# Designing a minibinder against a Cytophagales beta-N-acetylhexosaminidase

The target is a beta-N-acetylhexosaminidase from Cytophagales, possibly a single domain of the enzyme. Its site is a surface of helices and loops offering aromatic, aliphatic and charged side chains.

Target sequence: MNKVLFLVLLQSVVYHGFAQEYVEDTVTLPREVSLDVMIGQMIMTGIGDQSYMRAGDPVLRDIREGKVGGVIFFEKNINKNSPADQLRRSIAMLNAEAAIRLFVSIDEEGGKVNRLKPKYGFPETKTAAYLGAIDDLDTTRYYAAATASTLHELGFNLNYAPDVDVAINPENPVIAKIGRSFSADAAEVAKHASAVVDVHREYEVMTVLKHFPGHGSSHADSHLGVADVTSYWQFSELMPYKYMLDSGRVDAIMTAHIVNKHLDPSGYPATLSPVIVPEILRGFLGYDGAVFSDDMQMHAISKNFGFKESIKLAILADVDVLMFANNVPGNEKRSAAEIHEIIKSFVEAGEISVDRIRKSYDRIMRMKSNL

Starting binder, with 66 residues and three helices: EEDDKRIENEFELEFMIWFIEKFGGGNDNTDEFLRVLEKLLSSMDDDSDDDFKEMLRRIIARLRRR

The predicted pose of the binder on its target:
């Protein structure tokens, strides 16, 4: 019996009567924090193309002016001649400009998603699939400790890991085929991911579970650059989030740029969906912590929905931190100051309420209180 | 493991019930959905998935209580 057929049937009956049940919270206690400061905390930005920071680099000014809540590093930012020393210096320069403590972040899943490579003098890593196949938590903890201790020593405080996608499709070109999933068994994914989170916390590095509501069933790259999992998604893809929420092992969650029309028949990717985060993640799963977008400059988002419109839609979808990596070849670079002005203009136009911004600010500051 | 599958099945049931209660529109939509579910259940033979049948029965019972 195929539960997908049941979900299709459920969708056809329920969504004829799908009311606009989306209800935003409209009342919060007033706060004495400026709108500009609150908007700034929602912005995660790349640091530019350079492998070391200079005093005149534009990102430093944007941080000093309160336009940035966090930064993300990529391999291009690693100096090949002095990798660890230059990273420490760059992070120190970024932190020196920040009035509110920055997220200093990187993608370090291990395996194919690994910026701090052995050729730069950093420890070897293993794929999640390798660790899941061994299925020994001491082994998983050993490699997590190598990563987390390295991140901590360099000055990183946020890792976009673990990937908790369930390997539903072993041919998934962006998850299972490159070993990013621990297992096709959701409980095994949660078990190994929990060990990763526990060890990262020991080294004062926060983690981000990804990619909500589940990227593991994706097939070949979709037309328009958006993965559509409507026909393939399995309920088991939510189970790592349930298990880890129940055990208190969620620092933050990152959305996928994927479409699931059974969850949201409007066809918005999860990051832009008025259902997937605000109703399912917040309402059903009860998660009130920080939600991060994946890179808003990815072709699937920026070119399909427009750059400014996609920012508005993500915020209305209850996403708290928006990522602008400036790392997609051929895409227009965007300064944090420009993004800040876009968000502010939507608030001034009444398209986004101040209370909506304040909710994200409160979630972000609660997360940062653990730094 | 068998406990993990049981936990998942119960959680999926909770999700489906929550989803219907949250997004299921007025009485007409609920009544139509109830009719479709009852017909599906009645069309399933004895060799069909017992866990799925029990899930359908629990959904039907919840919808009837409204």
């Amino acid at each position: 019996m195929n539960k997908v057929l049941f979900l299709v049937l459920l969708q056809s009956v329920v969504y004829h009567g799908f009311a606009q049940e989306y209800v935003e919270d409209t009342v919060t206690l007033p706060r004495e924090v400026s709108l500009d400061v609150m908007i700034g905390q929602m912005i995660m930005t790349g640091i530019g193309d350079q492998s070391y920071m200079r005093a005149g680099d534009p990102v430093l000014r944007d941080i000093r002016e309160g336009k940035v809540g966090g930064v993300i590093f990529f391999e291009k930012n690693i100096n090949k001649n002095s990798p660890a020393d230059q990273l420490r210096r760059s992070i120190a320069m970024l932190n020196a400009e920040a009035a509110i403590r920055l997220f200093v972040s990187i993608d370090e899943e291990g395996g194919k998603v690994n910026r701090l490579k052995p050729k730069y003098g950093f420890p070897e890593t293993k794929t999640a699939a390798y660790l899941g196949a061994i299925d020994d938590l001491d082994t998983t903890r050993y490699y997590a400790a190598a990563t987390a201790s390295t991140l901590h020593e360099l000055g990183f405080n946020l890792n976009y890991a673990p990937d908790v996608d369930v390997a539903i499709n072993p041919e998934n070109p962006v998850i299972a085929k490159i070993g990013r999933s621990f297992s096709a068994d959701a409980a095994e994914v949660a078990k190994h991911a929990s060990a990763v989170v526990d060890v990262h916390r020991e080294y004062e590095v926060m983690t981000v579970l990804k990619h909500f509501p589940g990227h593991g069933s994706s097939h070949a790259d979709s037309h328009l650059g958006v993965a559509d999992v409507t026909s393939y998604w399995q309920f088991s893809e939510l189970m790592p989030y349930k298990y880890m929420l129940d055990s208190g092992r969620v620092d933050a969650i990152m959305t996928a740029h994927i479409v699931n029309k059974h969850l949201d028949p409007s066809g918005y990717p999860a990051t832009l969906s008025p259902v997937i985060v605000p109703e399912i993640l917040r309402g059903f799963l009860g998660y009130d912590g920080a939600v991060f977008s994946d890179d808003m400059q990815m072709h699937a988002i920026s070119k399909n929905f427009g750059f400014k419109e996609s920012i508005k839609l993500a915020i209305l979808a209850d996403v708290d931190v928006l990522m602008f990596a400036n790392n997609v070849p051929g895409n227009e670079k965007r300064s944090a100051a420009e993004i800040h002005e876009i968000i502010k203009s939507f608030v001034e136009a009444g398209e986004i309420s101040v209370d909506r911004i304040r909710k994200s600010y409160d979630r972000i500051m609660r997360m940062k209180s653990n730094l | 493991e068998e406990d993990d599958k049981r936990i998942e099945n119960e959680f999926e049931l909770e999700f489906m019930i929550w989803f219907i209660e949250k997004f299921g529109g007025g009485n007409d939509n609920t009544d139509e959905f109830l009719r479709v579910l009852e017909k599906l259940l009645s069309s399933m033979d004895d060799d069909s998935d017992d866990d799925f049948k029990e899930m359908l029965r629990r959904i039907i019972a919840r919808l009837r209580r409204r």

Structures and outcomes alike come from computer prediction, and nothing here is measured. Each candidate makes replacements in the parent, the best binder so far, and is compared with it.

## Candidate 1

Is binding predicted to survive Ile7 to Tyr, Glu14 to Asp, Phe15 to Asp and Phe19 to His? No, it falls sharply, and the parent stays.

All four lie in helix 1, and the candidate cannot be placed reliably. The parent's Phe15 nestles among the target's Phe235, Leu263, Ile280 and Phe284. Burying a carboxylate there should be costly, making Asp15 the leading suspect, though the other replacements may contribute.

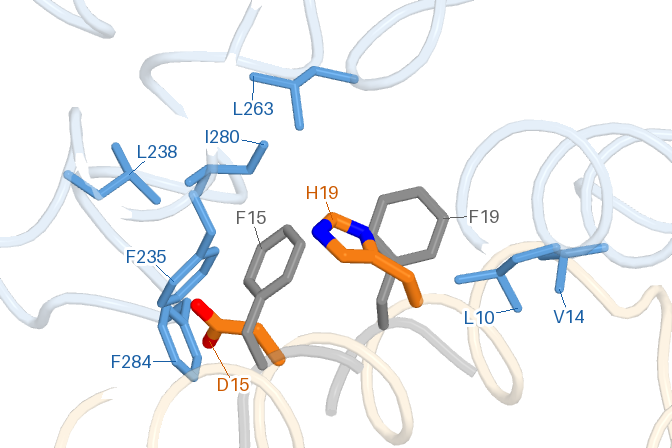
Phe15 to Asp and Phe19 to His on the parent's pose near target Val14, Phe235 and Phe284, with old side chains gray, new ones orange and target residues blue. Throughout, dashed lines are the polar contacts of just the one model drawn; the text counts only contacts that most of the models share.

## Candidate 2

Do Phe11 to Val, Glu12 to Met, Asn27 to Pro and Met44 to Leu improve predicted recognition? No, it is about the same, and the parent stays.

In helix 1, Val11 keeps the target's Phe235, Met239, Lys242 and Phe284, losing only Leu285, so a smaller hydrophobic group apparently suffices. Met12 gives up a salt bridge to target Lys3 but retains Phe235. Positions 27 and 44 make no lasting contact.

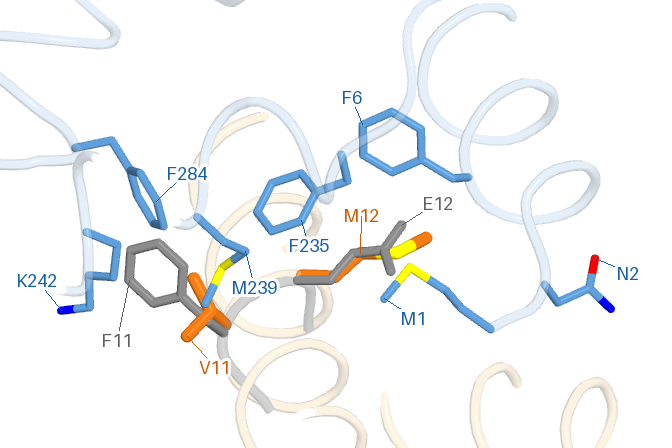
Phe11 to Val and Glu12 to Met beside target Phe235, Met239, Lys242 and Phe284.

## Candidate 3

Which way do Asn9 to Trp, Glu12 to Tyr, Phe23 to Met and Phe33 to Trp move predicted affinity? Downward, so the parent stays.

At the end of helix 1, Phe23 rests against the target's Phe18, Val275 and Glu279; Met23 holds none of them as the binder repositions. Trp33 in helix 2 loses target Leu10 and Val13, Trp9 finds no partner, and Tyr12 retains Phe235. Losing the ring at 23 is one plausible cause.

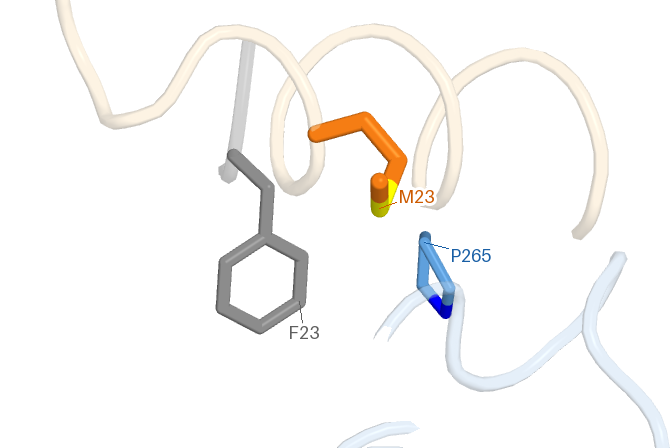
Phe23 to Met near target Pro265, with the parent laid onto the new pose.

## Candidate 4

Do Ile7 to Val, Glu12 to Lys and Phe52 to Tyr make a stronger predicted partner? No, an equivalent one, and the parent stays.

Ile7 leans on the target's Tyr243, which the shorter Val7 merely grazes. Lys12 still meets Phe235 despite the charge reversal, suggesting that the Lys3 salt bridge is dispensable. Tyr52 in helix 3 loses target Phe6.

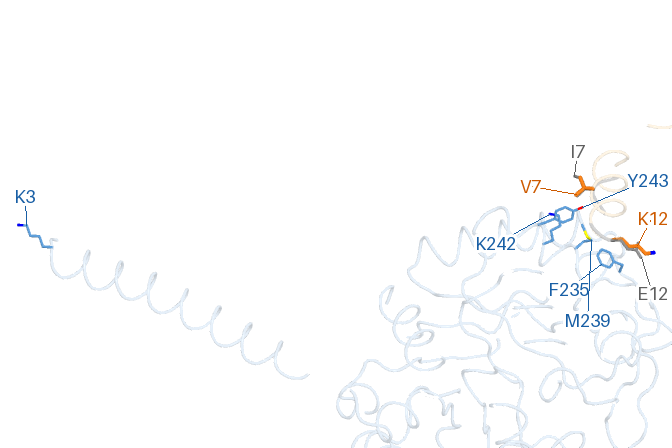
Ile7 to Val and Glu12 to Lys near target Lys3, Phe235 and Tyr243.

## Candidate 5

Is modelled binding preserved with Glu14 to Met, Phe23 to Gly and Ile59 to Met? No, it is reduced, and the parent stays.

Met14 maintains contact with the target's Phe284, while Met59 in helix 3 loses Phe6. Gly23 has no side chain to cover target Val275 and Glu279, and may also loosen its helix. This again implicates Phe23 without isolating it.

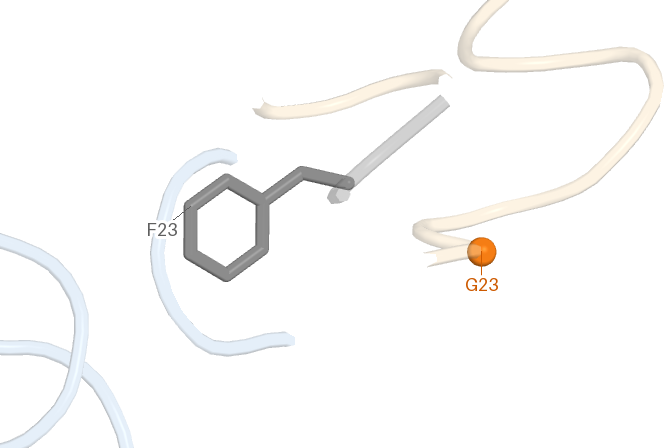
Phe23 to Gly, with the parent laid onto the new pose and no target residue close enough to draw.

## Candidate 6

Is recognition expected to improve with Glu12 to Ser, Phe19 to Tyr and Gly25 to Ala? No, it is essentially unaffected, and the parent stays.

Phe19 touches the target's Val14. In the altered pose, Tyr19 instead lies against Leu263 and hydrogen bonds to the backbone of His262 and Leu263, as its hydroxyl allows. Ser12 retains Phe235 without the salt bridge, and Ala25 in the loop loses a backbone hydrogen bond to target Gly17. Gains and losses may cancel.

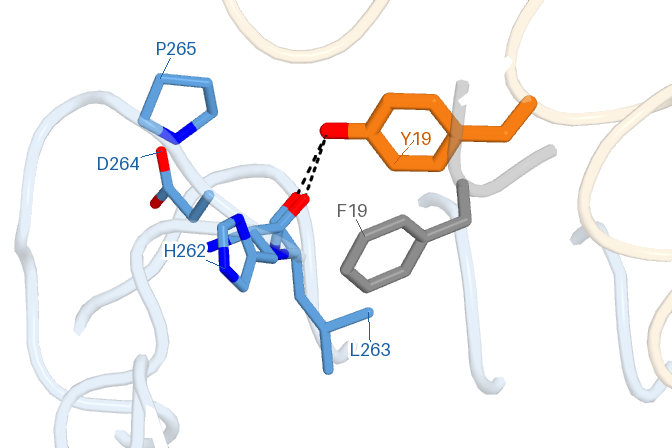
Phe19 to Tyr beside target His262 and Leu263, with the parent laid onto the new pose.

## Candidate 7

Where does predicted affinity go with Asn9 to Asp, Trp18 to Met, Phe19 to Gln and Lys22 to Met? It drops, and the parent stays.

In helix 1, the broad Trp18 ring spans the target's Glu279, Ile280 and Phe284, whereas Met18 reaches only Phe284. Met22 touches Val275 and Glu279 but cannot form lysine's salt bridge to the latter. Gln19 hydrogen bonds to the target's His262 backbone, apparently too little compensation, and Asp9 makes no lasting contact.

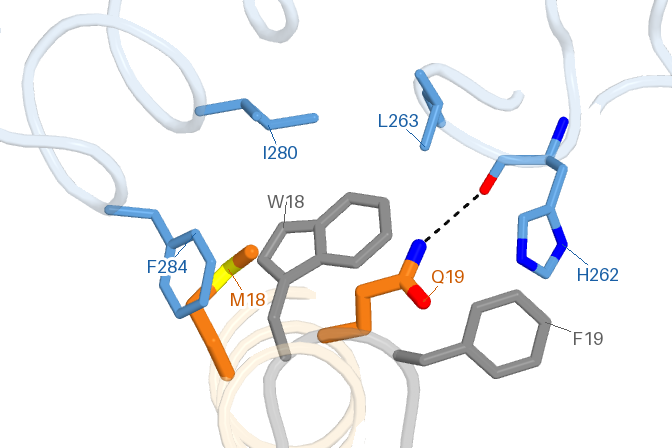
Trp18 to Met and Phe19 to Gln near target His262, Ile280 and Phe284, with the parent laid onto the new pose.

## Candidate 8

Would Phe11 to Ser, Glu12 to Asp, Lys22 to Glu and Leu37 to Glu give a stronger partner? No, a much weaker one is predicted, and the parent stays.

No dependable complex emerges, so explanations rest on the parent. Ser11 would put a small polar group where both Phe and Val cover a hydrophobic patch. Glu22 would face the target's like-charged Glu279, and Glu37 adds charge where helix 2 meets target Phe6. Any could contribute.

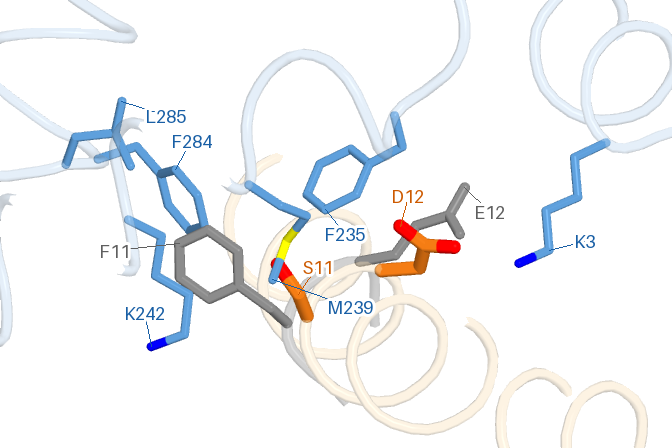
Phe11 to Ser and Glu12 to Asp on the parent's pose near target Lys3, Phe235, Met239 and Phe284.

## Candidate 9

Does predicted binding hold with Met16 to Val, Phe33 to Leu and Met55 to Leu? Yes, it is essentially preserved, though the parent stays.

These positions, one per helix, lose their contacts with the target's Phe6, Leu10 and Val13. The target's N-terminal segment therefore seems to contribute little.

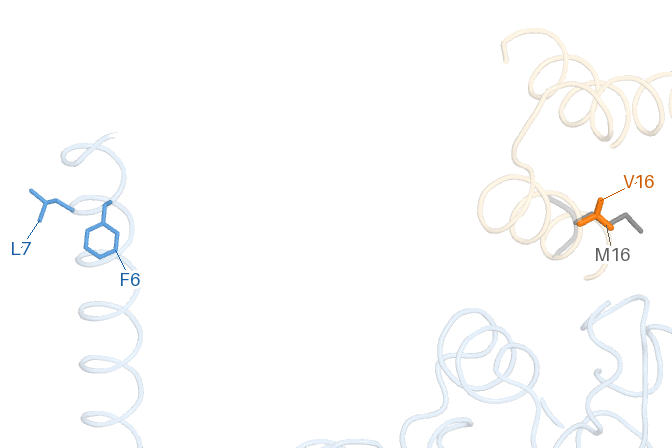
Met16 to Val beside target Phe6 and Leu7.

## Candidate 10

Do Phe11 to Val, Glu12 to Met, Asn29 to Gln and Val36 to Asn enhance computed recognition? No, it hardly changes, and the parent stays.

Val11 again covers most of phenylalanine's patch, and Met12 meets the target's Phe235. In helix 2, Gln29 loses glancing contacts and Asn36 loses target Leu9, further evidence that the N-terminal segment matters little.

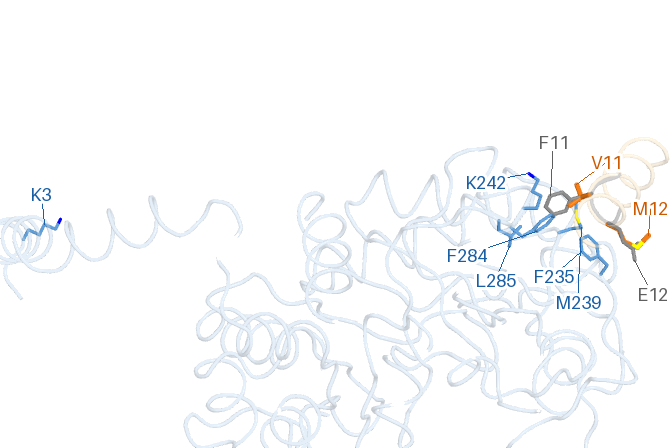
Phe11 to Val and Glu12 to Met near target Lys3, Phe235, Met239 and Phe284.

## Candidate 11

In which direction do Asn29 to Gln, Met44 to Leu and Ile59 to Leu shift expected affinity? Neither, and the parent stays.

Asn29 only brushes the target's Val13, His16 and Gly17, Ile59 touches Phe6, and Met44 sits in a loop without a partner. None of the new side chains engages the target, and these conservative replacements seem to cost nothing important.

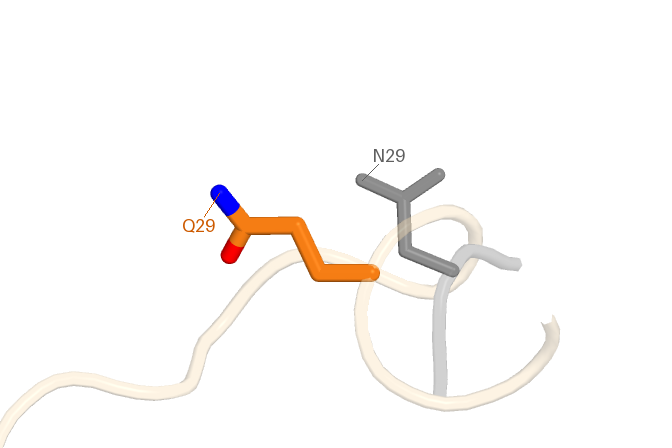
Asn29 to Gln, with the parent laid onto the new pose and no target residue within drawing range.

## Candidate 12

Do Glu12 to Met, Phe15 to Arg and Leu56 to Ala yield a stronger modelled partner? No, a far weaker one, and the parent stays.

The candidate has no trustworthy placement. Met12 is tolerated elsewhere, while Ala56 shortens a helix 3 side chain that touches target Phe6. The likelier cause is Arg15, which brings charge into the hydrophobic pocket around target Phe235 and Leu263, as Asp15 does with the opposite sign.

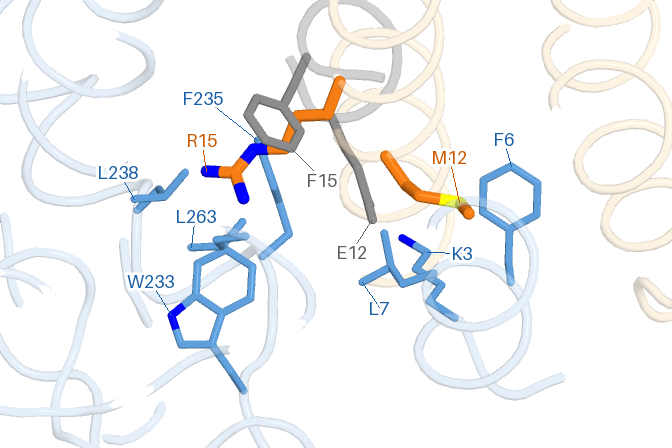
Phe15 to Arg and Glu12 to Met on the parent's pose near target Trp233, Phe235 and Leu263.

## Candidate 13

Is predicted binding maintained with Glu12 to Met, Glu14 to Leu, Phe19 to Tyr and Glu32 to Trp? It is maintained and improved, and this candidate becomes the parent.

In helix 2, Glu32 has no steady partner, but Trp32 lies against the target's Trp233 and His262 and hydrogen bonds to the latter. As the binder resettles, its Asn29 also engages His262, and Tyr19 trades target Val14 for Leu263, with a hydrogen bond to its backbone. Met12 retains Phe235, which Glu12 also touches, while Leu14 only skims Phe284. Since Met12 and Tyr19 appear in neutral candidates, Trp32 is an attractive explanation, but it is never tested alone.

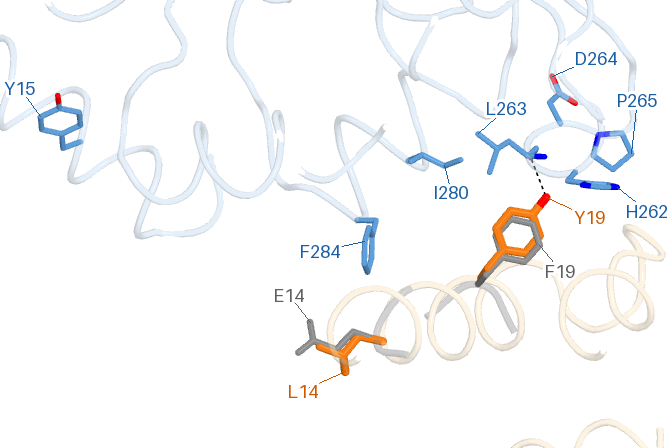
Phe19 to Tyr and Glu14 to Leu near target His262, Leu263 and Phe284.

## Candidate 14

Do Ile7 to Phe, Phe11 to Val and Asn29 to Gln confer better predicted recognition? Yes, it improves, and these replacements are carried forward.

In the current parent, Ile7 only grazes the target's Met239, Lys242 and Tyr243; the larger Phe7 sits firmly against them. One helical turn away, Val11 keeps its patch apart from Leu285 and may leave room for the new ring. Gln29 loses the hydrogen bond to target His262. Val11 and Gln29 occur in neutral candidates, which points toward Phe7, although the combination may matter.

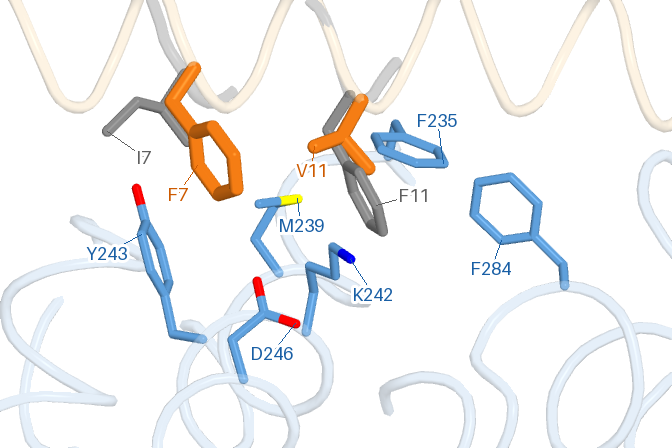
Phe11 to Val and Ile7 to Phe near target Met239, Lys242 and Tyr243, with the parent laid onto the new pose.

## What the target wants

Candidate 14 is the best design overall, with a confidently modelled interface and predicted binding far better than the start's.

Final sequence: EEDDKRFENEVMLLFMIWYIEKFGGGNDQTDWFLRVLEKLLSSMDDDSDDDFKEMLRRIIARLRRR

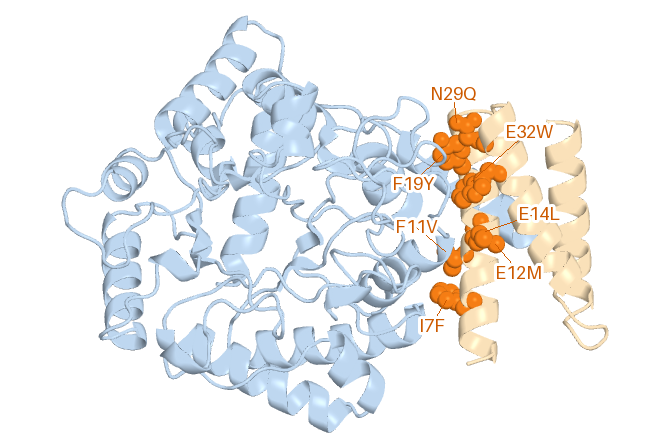
The final complex, with the target pale blue, the binder pale orange and side chains that differ from the start as orange spheres.

The predictions favor a hydrophobic face on helix 1. The binder's Phe15 fills the pocket formed by target Phe235, Leu263, Ile280 and Phe284. Around it, they favor aromatic rings at 7 against target Tyr243, at 18 against Ile280 and Phe284, and at 23 against Val275. Position 11 accepts Phe or Val, while 12 tolerates varied side chains.

At the edges, the binder's Tyr19 and, from helix 2, Trp32 engage the target's Leu263, His262 and Trp233. Its Lys22 and Lys5 form salt bridges with target Glu279 and Asp185, respectively.

With the caveat that replacements always come in groups, the predictions argue against charge at 15, a small polar residue at 11, an acid at 22, and removing the rings at 18 or 23. Contacts with the target's N-terminal segment appear expendable.